Binder design against an Hpt domain-containing protein

The target was an Hpt domain-containing protein from a Bdellovibrionales bacterium, possibly a single domain of that protein.

Target sequence: MGDRLSFDRESFMSLIEGDKELFLSLLSLFEDDWPQLVEKIRTGLQKGDKQTVEAMAHRLKGNLRNFYANQAAQLAQQLEDSGKKGELDGKEPILNDLVVLLNQVQADLRLFLKEMN

Starting sequence of the 76-residue minibinder: MKKLTEEEARELIARVLYPEIRDPEKLIEAGDALYEFYEERGEKIERPEGLTPEQRAKAAFRFTIRAAAREQEAAQ

Structure prediction before any mutation:
């Protein structure tokens, strides 16, 4: 039960150095990208497409690491590993948990951006 | 020095952001290639002097974010 924040604010602020336009750019990339990645992972899990699961989870992990959202990134890592190993059965609950964290990360990022005013 | 094509630049941006490239030295190398690509196309890129390798890697990463956002907007 360590740090309850959805992302590491200090590390992320160090990356963007207070540049709100950069923050907006990265947030826009994330918001446009992650719903499609989730849908592709879900379809891949259902159809046994391990290569799509691995690739899309890898990209989603990268999105989350850009914000230092380590809890969510760990779930993405588990899905990536499942795709790599071809062990896809019973993994949709992990994806569902990840979606909850993704929504939380997105909401917390939007709040943090408003606090920088 | 090998020049990037537009397709190679897009692929490099993706590899930096969704990150296959985490090593600071490789991030610096990727950034230098991308800086040259955009400078050849007439962009002015301000690069601070005296940065540590870690700071240079972070600057390259930040530049890549801006490049990706521009490409995303152009695709819409």
């Amino acid at each position: 039960m360590g740090d309850r924040l959805s992302f590491d604010r200090e590390s992320f602020m160090s990356l963007i150095e207070g540049d709100k336009e950069l923050f907006l750019s990265l947030l826009s990339l994330f918001e446009d990208d992650w719903p499609q990645l989730v849908e592709k992972i879900r379809t891949g899990l259902q159809k046994g497409d391990k290569q799509t699961v691995e690739a899309m989870a890898h990209r989603l992990k990268g999105n989350l690491r850009n914000f230092y959202a380590n809890q969510a990134a760990q779930l993405a890592q588990q899905l990536e590993d499942s795709g790599k190993k071809g062990e896809l059965d019973g993994k949709e609950p992990i994806l569902n948990d990840l979606v909850v964290l993704l929504n939380q990360v997105q909401a917390d990022l939007r709040l943090f951006l408003k606090e920088m005013n | 020095m090998k020049k990037l094509t537009e397709e190679e630049a897009r692929e490099l941006i993706a590899r930096v952001l969704y990150p296959e490239i985490r090593d600071p030295e490789k991030l610096i190398e990727a950034g230098d290639a991308l800086y040259e690509f955009y400078e050849e196309r007439g962009e002015k890129i301000e690069r601070p002097e005296g940065l540590t390798p870690e700071q240079r890697a972070k600057a390259a990463f930040r530049f890549t974010i801006r490049a990706a956002a521009r490409e995303q907007e152009a695709a819409q």

All structures and outcomes described here were computed, and none has been tested by experiment.

The first variant changed the binder's lysine 58 to glutamate, and predicted binding was reduced. Lys58, in the third helix, had made a hydrogen bond to the target's Ser14. The variant could not be placed on the target with confidence, so its contacts are unknown, although a negative charge near the target's Glu17 is a plausible liability. The starting design remained the running best.

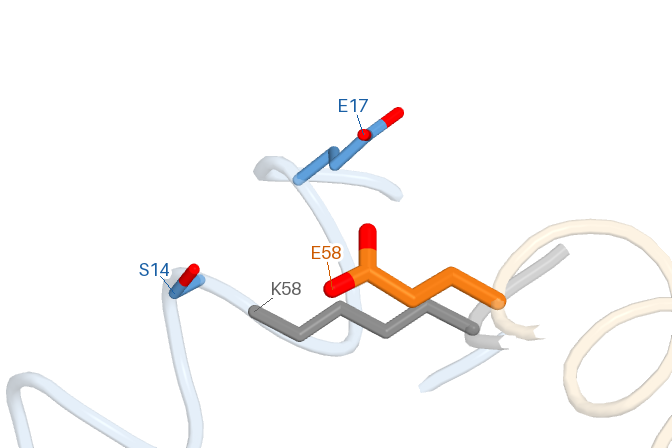
Lysine 58 to glutamate near the target's Ser14 and Glu17, with the old side chain gray, the new one orange and target residues blue. Here and below, any dashes link polar atoms that lie close in one sampled model; the discussion ignores those that don't recur across predictions.

Arginine 66 to phenylalanine and glutamine 72 to arginine, both in the third helix, were together predicted to strengthen binding. Arg66 had touched only the target's Leu22, whereas the phenylalanine ring lay against Glu21, Leu22 and Ser25. Arg72 kept the glutamine's packing on the target's Leu29 and traded its contacts with Ser28 and Asp32 for a salt bridge to Asp33. Elsewhere, the binder's Tyr18 gained a hydrogen bond to Asp33 and Lys58 a salt bridge to Glu17, while a few earlier hydrogen bonds disappeared. Either mutation could explain the gain, and both entered the running best.

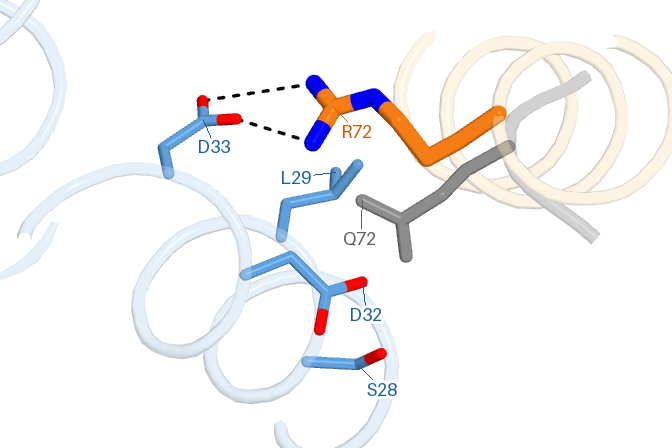
Glutamine 72 to arginine, with the target's Ser28, Leu29, Asp32 and Asp33.

With tyrosine 18 to tryptophan, in the binder's first helix, predicted affinity fell sharply. Tryptophan still packed against the target's Arg59 and Asn63, but the hydrogen bond to Asp33 was gone. The binder's Leu17 also left Leu29, and its Arg62 lost a salt bridge to Asp19. The site probably needs the size and hydroxyl of tyrosine, since another aromatic ring did not suffice.

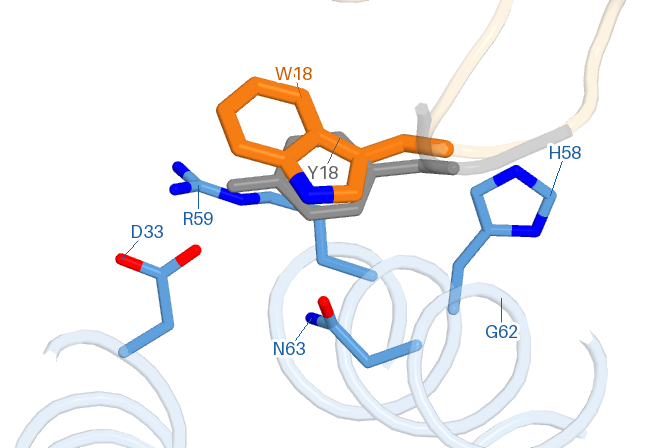
Tyrosine 18 to tryptophan, with the target's Asp33, His58, Arg59, Gly62 and Asn63.

The next variant combined tyrosine 18 to proline with phenylalanine 66 to alanine and was strongly disfavored by the calculation. Proline only grazed the target's Gly62, giving up the tyrosine's contacts with Asp33, Arg59 and Asn63, and alanine had no lasting hold where the phenylalanine had lain. The binder's Leu17 and Pro19 lost packing too. Removing both rings probably left much of the interface unfilled, though their separate costs are unknown.

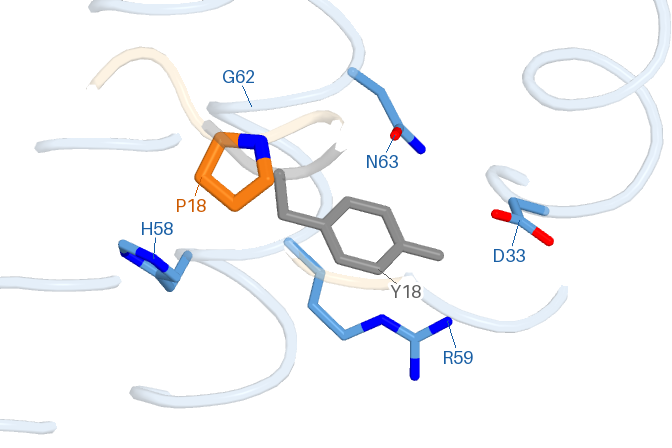
Tyrosine 18 to proline beside the target's Asp33, Arg59, Gly62 and Asn63.

Arginine 62 to glutamate, in the third helix, was predicted to be very damaging. The arginine had formed salt bridges with Glu17 and Asp19 in a target loop while packing on Leu22. Glutamate retained only the packing. Reversing the charge presumably turned attraction to this acidic loop into repulsion.

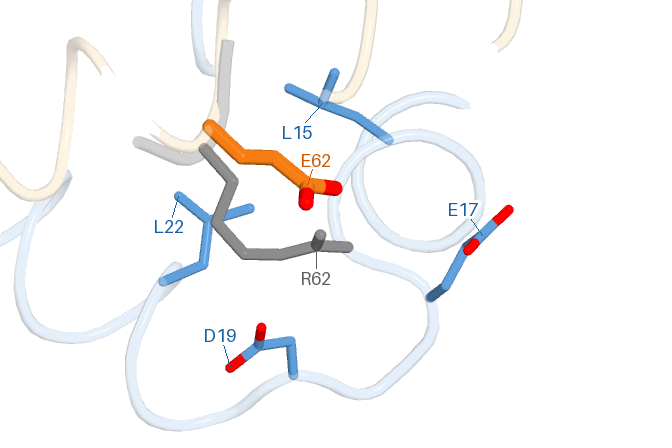
Arginine 62 to glutamate, with the target's Leu15, Glu17, Asp19 and Leu22.

Lysine 58 to glutamine, paired with phenylalanine 61 to leucine, greatly reduced predicted binding. The neutral glutamine lost the salt bridge to the target's Glu17 and merely brushed Tyr68. Phe61 had rested on the target's Leu15 and Leu26, but the smaller leucine found no stable contact. The binder's Ile65 and Phe66 also came away from Ser25, suggesting a shift of the third helix that either mutation might have caused.

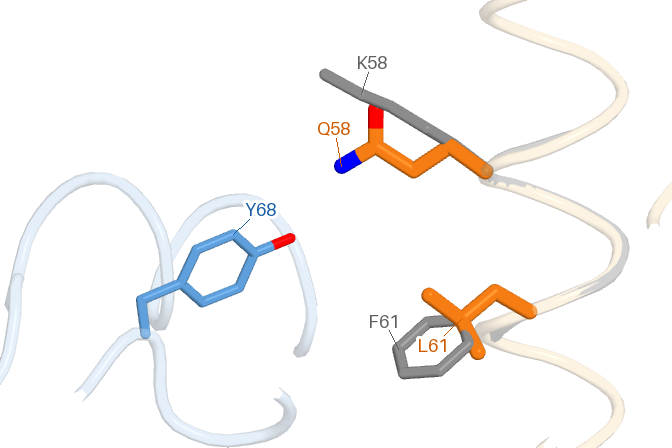
Lysine 58 to glutamine and phenylalanine 61 to leucine, with the target's Tyr68 and the old binder superimposed on the new pose.

Aspartate 23 to proline improved predicted binding and was carried into the running best. The position lies in the loop after the binder's first helix, and neither residue made sustained contact with the target, so the contacts do not explain the gain. Proline restricts the backbone and may have steadied the loop.

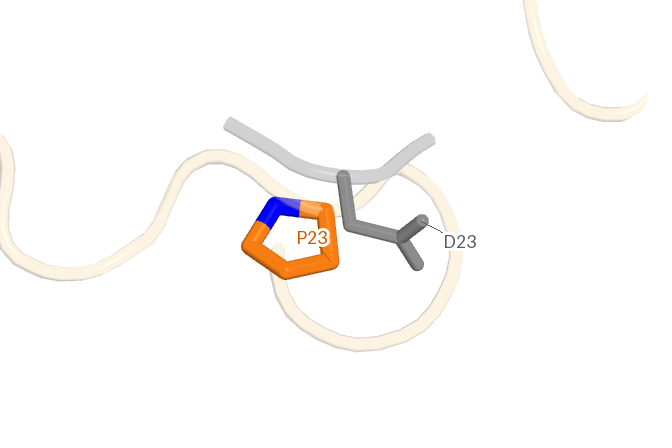
Aspartate 23 to proline, with no target residue near enough to show.

Isoleucine 65 to threonine and phenylalanine 66 to tryptophan, neighbors in the third helix, were predicted to weaken binding substantially. Threonine touched the same target residues as isoleucine, Leu22, Ser25 and Leu26, but offered this leucine-rich patch a smaller, more polar surface. Tryptophan did not keep the phenylalanine's contacts, perhaps because it was too bulky. Across the interface, the binder's Tyr18 exchanged its hydrogen bond to Asp33 for one to Arg59. The loss cannot be assigned to one mutation.

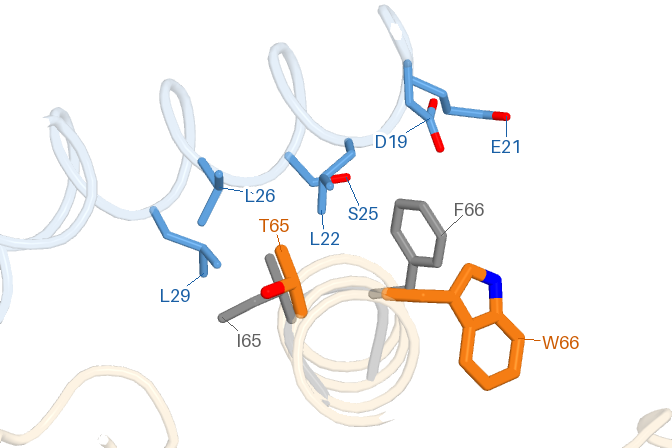
Isoleucine 65 to threonine and phenylalanine 66 to tryptophan, with the target's Glu21, Leu22, Ser25 and Leu26.

When glutamate 20 to arginine was combined with lysine 58 to methionine, predicted affinity dropped steeply. In the running best, the loop residue Glu20 had hydrogen-bonded to the target's His58; arginine made only glancing contact with the like-charged Arg65. Methionine packed on the target's Leu15 but could not reproduce the lysine's salt bridge to Glu17 or its hydrogen bond to the Ser14 backbone. Both mutations appear to have spoiled a polar match, and a new salt bridge from the binder's Arg72 to Asp32 did not compensate.

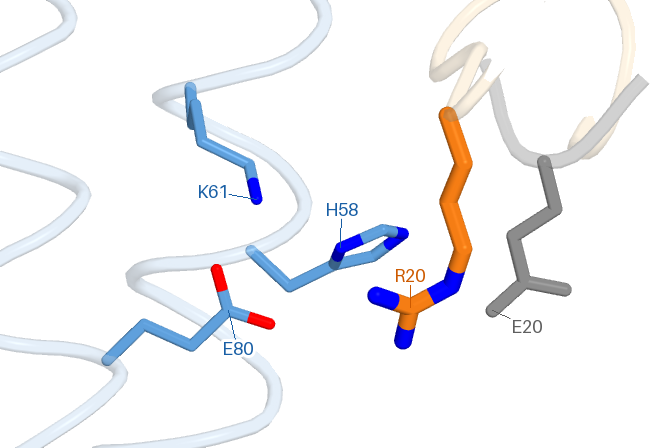
Glutamate 20 to arginine near the target's His58, Lys61 and Glu80.

A variant carrying tyrosine 18 to asparagine and alanine 68 to valine was heavily disfavored by the calculation. The short asparagine bonded to the target's His58 in place of the tyrosine's contacts with Asp33, Arg59 and Asn63. Valine, in the third helix, packed on Leu29 as alanine had. The binder also lost hydrogen bonds from Glu20 to His58 and from the Leu17 backbone to Asn66. Position 18 is the likelier cause, but valine was not tested alone.

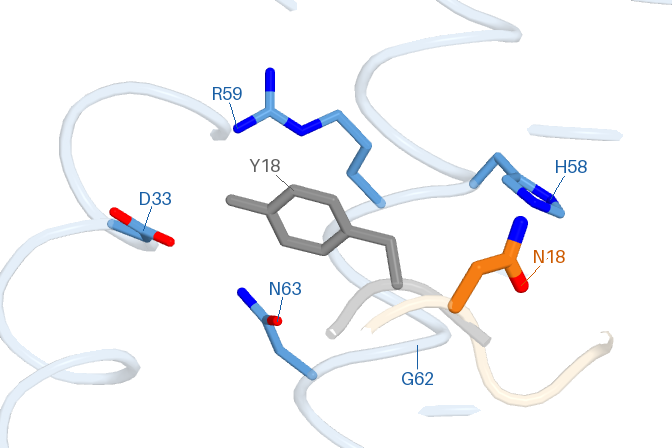
Tyrosine 18 to asparagine, with the target's Asp33, His58, Arg59 and Asn63.

Arginine 22 to tyrosine, arginine 62 to lysine and alanine 68 to arginine together reduced predicted binding by a wide margin. Previously, the loop residue Arg22 had hydrogen-bonded to the target's Asn66, Arg62 had paired with Asp19, and Ala68 had sat against Leu29. No reliable pose emerged for the variant. A long charged side chain may fit poorly against Leu29, but this result cannot show whether lysine alone would serve at position 62.

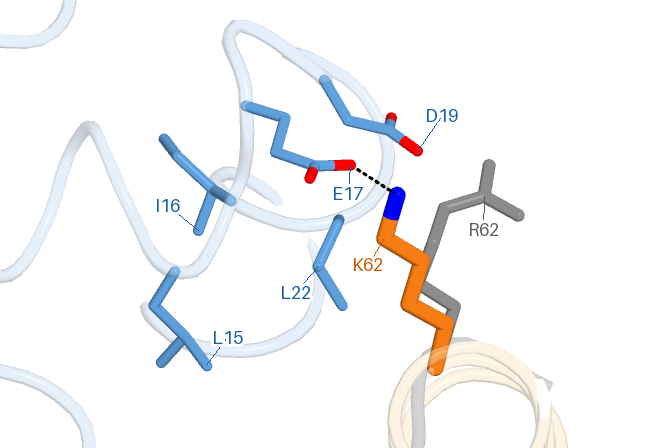
Arginine 62 to lysine, with the target's Leu15, Glu17, Asp19 and Leu22.

Tyrosine 35 to arginine was predicted to be highly damaging. This position in the binder's second helix had no persistent target contact with either side chain, and the only interface change was loss of the hydrogen bond from Glu20 to the target's His58. That hardly accounts for so large an effect, which may have been indirect.

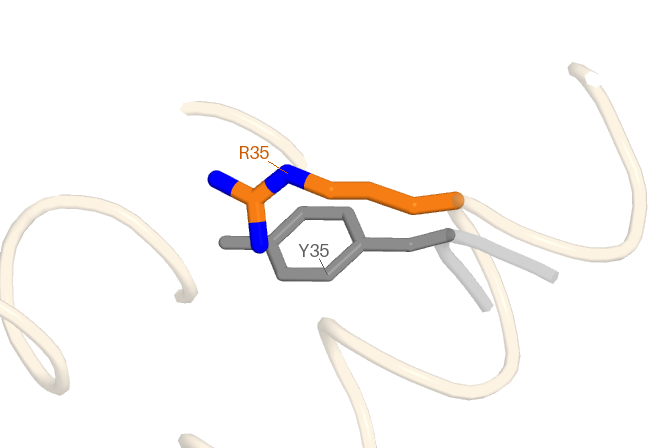
Tyrosine 35 to arginine, with no target residue in range.

For glutamate 6 to proline, predicted affinity fell markedly. Neither residue engaged the target, but the binder's Glu20, Phe61 and Phe66 lost contacts with His58, Leu26 and Ser25, respectively, while Arg62 picked up hydrogen bonds to the target backbone. Position 6 is in the first helix, which proline may have disturbed enough to shift the binding surface.

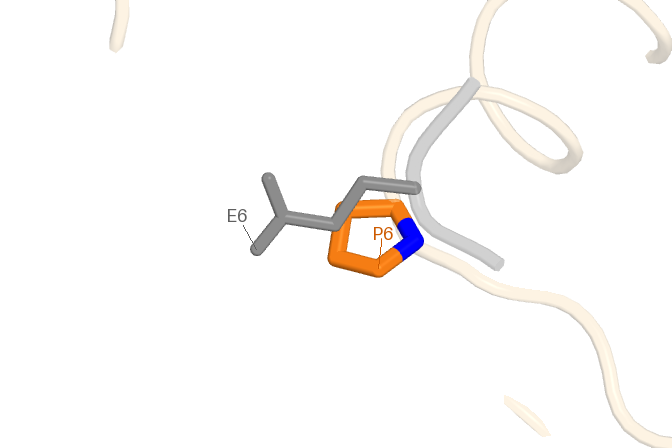
Glutamate 6 to proline, with no target residue close by.

Tyrosine 18 to tryptophan was then paired with phenylalanine 61 to valine, and predicted binding was severely reduced. The mutations replaced the ring that bonded to the target's Asp33 and the one that covered Leu15 and Leu26, and the variant's placement was too uncertain to read new contacts. Tryptophan had already been costly alone, so little can be concluded about valine.

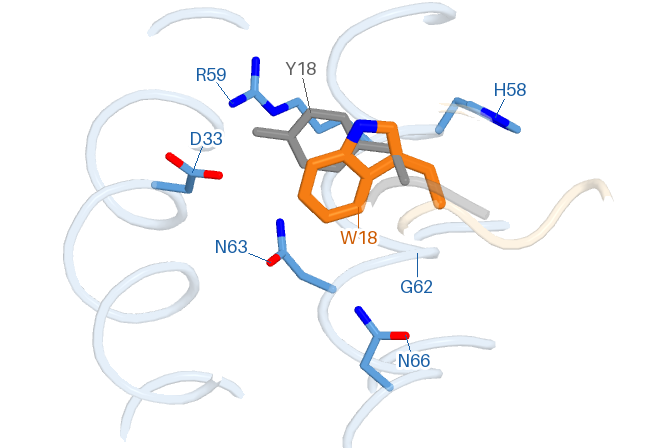
Tyrosine 18 to tryptophan among the target's Asp33, Arg59, Asn63 and Asn66.

Arginine 22 to tyrosine with arginine 62 to asparagine was predicted to weaken binding considerably. Tyr22 lost the hydrogen bond to the target's Asn66 and formed nothing lasting instead. Asn62 still touched Leu22 but had no charge to pair with Asp19. The binder's Lys58 also moved from Glu17 to Leu15, and Phe61 left Leu26. The acidic loop thus lost its salt bridges, a likely contributor to the result.

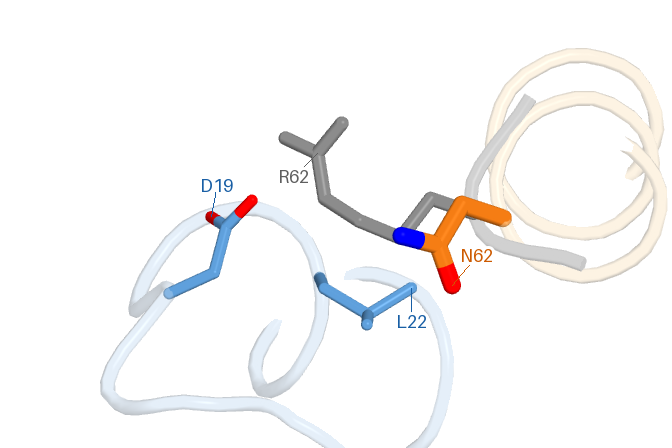
Arginine 62 to asparagine, with the target's Asp19 and Leu22.

Leucine 17 to tyrosine, proline 19 to alanine and tyrosine 35 to arginine were jointly predicted to be advantageous, and all three joined the running best. Leu17, in the first helix, had packed on the target's Leu29 and made a backbone hydrogen bond to Asn66. Tyrosine kept these, added packing and hydrogen bonds with Asp33 and Asn63, and also bonded to the backbone of Leu29 and Phe30. A ring with a polar tip seems well suited to this mixed surface. Ala19 touched the target's Gly62 as proline had, and Arg35 stayed off the interface. Tyr17 is the most plausible source of the gain, especially as Arg35 had been unfavorable alone, but it was not isolated.

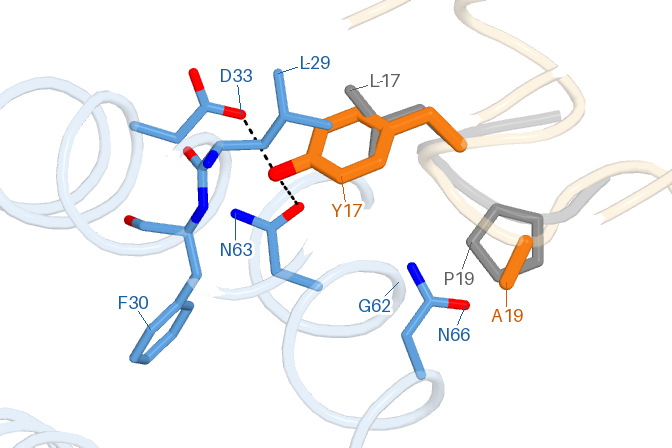
Leucine 17 to tyrosine and proline 19 to alanine, with the target's Leu29, Phe30, Asp33, Gly62, Asn63 and Asn66.

Tyrosine 18 to arginine together with phenylalanine 61 to valine lowered predicted affinity drastically. The model gave no dependable arrangement of the complex. Arginine might in principle pair with the target's Asp33, but it would also put a positive charge beside Arg59, while valine offers far less surface than Phe61 had laid on Leu15, Leu26 and Asn66. Either could have contributed.

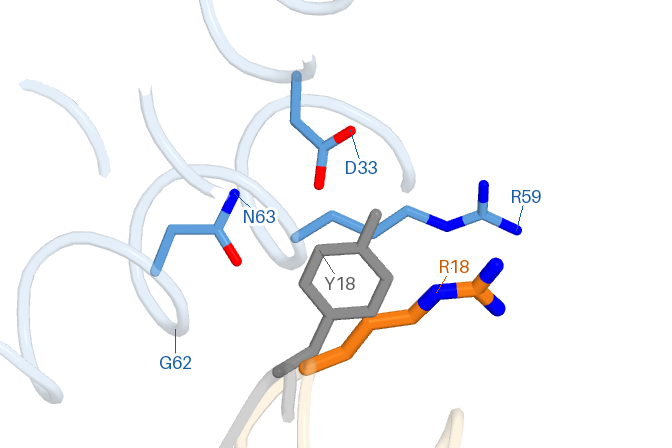
Tyrosine 18 to arginine near the target's Asp33, Arg59, Gly62 and Asn63.

With tyrosine 17 to alanine, phenylalanine 66 to glutamine and alanine 67 to leucine, predicted binding was reduced. Ala17 kept only the backbone hydrogen bond to the target's Asn66, and Gln66 lost the ring's packing on Glu21, Leu22 and Ser25. Position 67, in the third helix, made no regular target contact before or after. The result is consistent with both rings helping, without separating their effects.

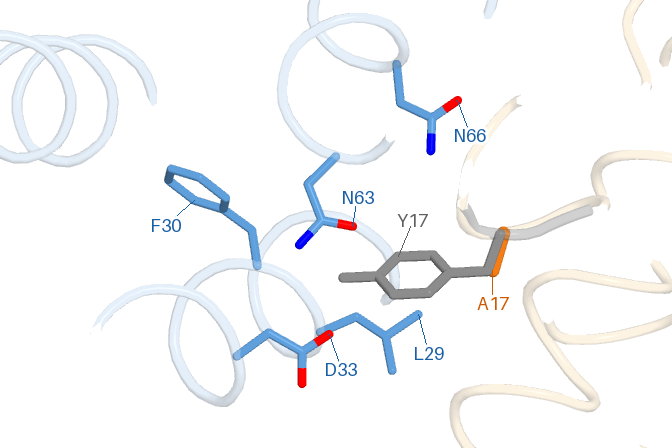
Tyrosine 17 to alanine, with the target's Leu29, Phe30, Asp33, Asn63 and Asn66.

The best design overall carried leucine 17 to tyrosine, proline 19 to alanine, aspartate 23 to proline, tyrosine 35 to arginine, arginine 66 to phenylalanine and glutamine 72 to arginine. Its predicted binding was greatly improved over the start, and its interface was modelled with confidence.

Final sequence: MKKLTEEEARELIARVYYAEIRPPEKLIEAGDALREFYEERGEKIERPEGLTPEQRAKAAFRFTIFAAAREREAAQ

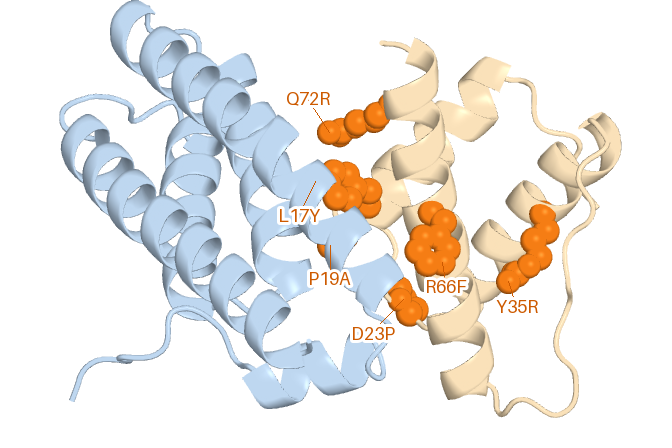
The final complex, with the target pale blue, the binder pale orange and side chains that differ from the start as orange spheres.

For this target, the predictions favor tyrosines at binder positions 17 and 18, where rings can pack while hydroxyls bond near the target's Asp33 and Asn63. They favor a nonpolar face on the third helix, with Phe61, Ile65, Phe66 and the small Ala68 covering the target's Leu15, Leu22, Leu26 and Leu29. Around that face they favor complementary charge: the binder's Lys58, Arg62 and Arg72 opposite Glu17, Asp19 and Asp33, and its Glu20 beside His58. Proline at binder position 23 was also favored. The single mutations give the firmest warnings, against glutamate at 58 or 62, tryptophan at 18, proline at 6, and arginine at 35 without its accompanying changes. Other replacements of Tyr18, smaller side chains at 61, a polar one at 65 and departures from phenylalanine at 66 were disfavored only in combination, so the case for avoiding them is less certain.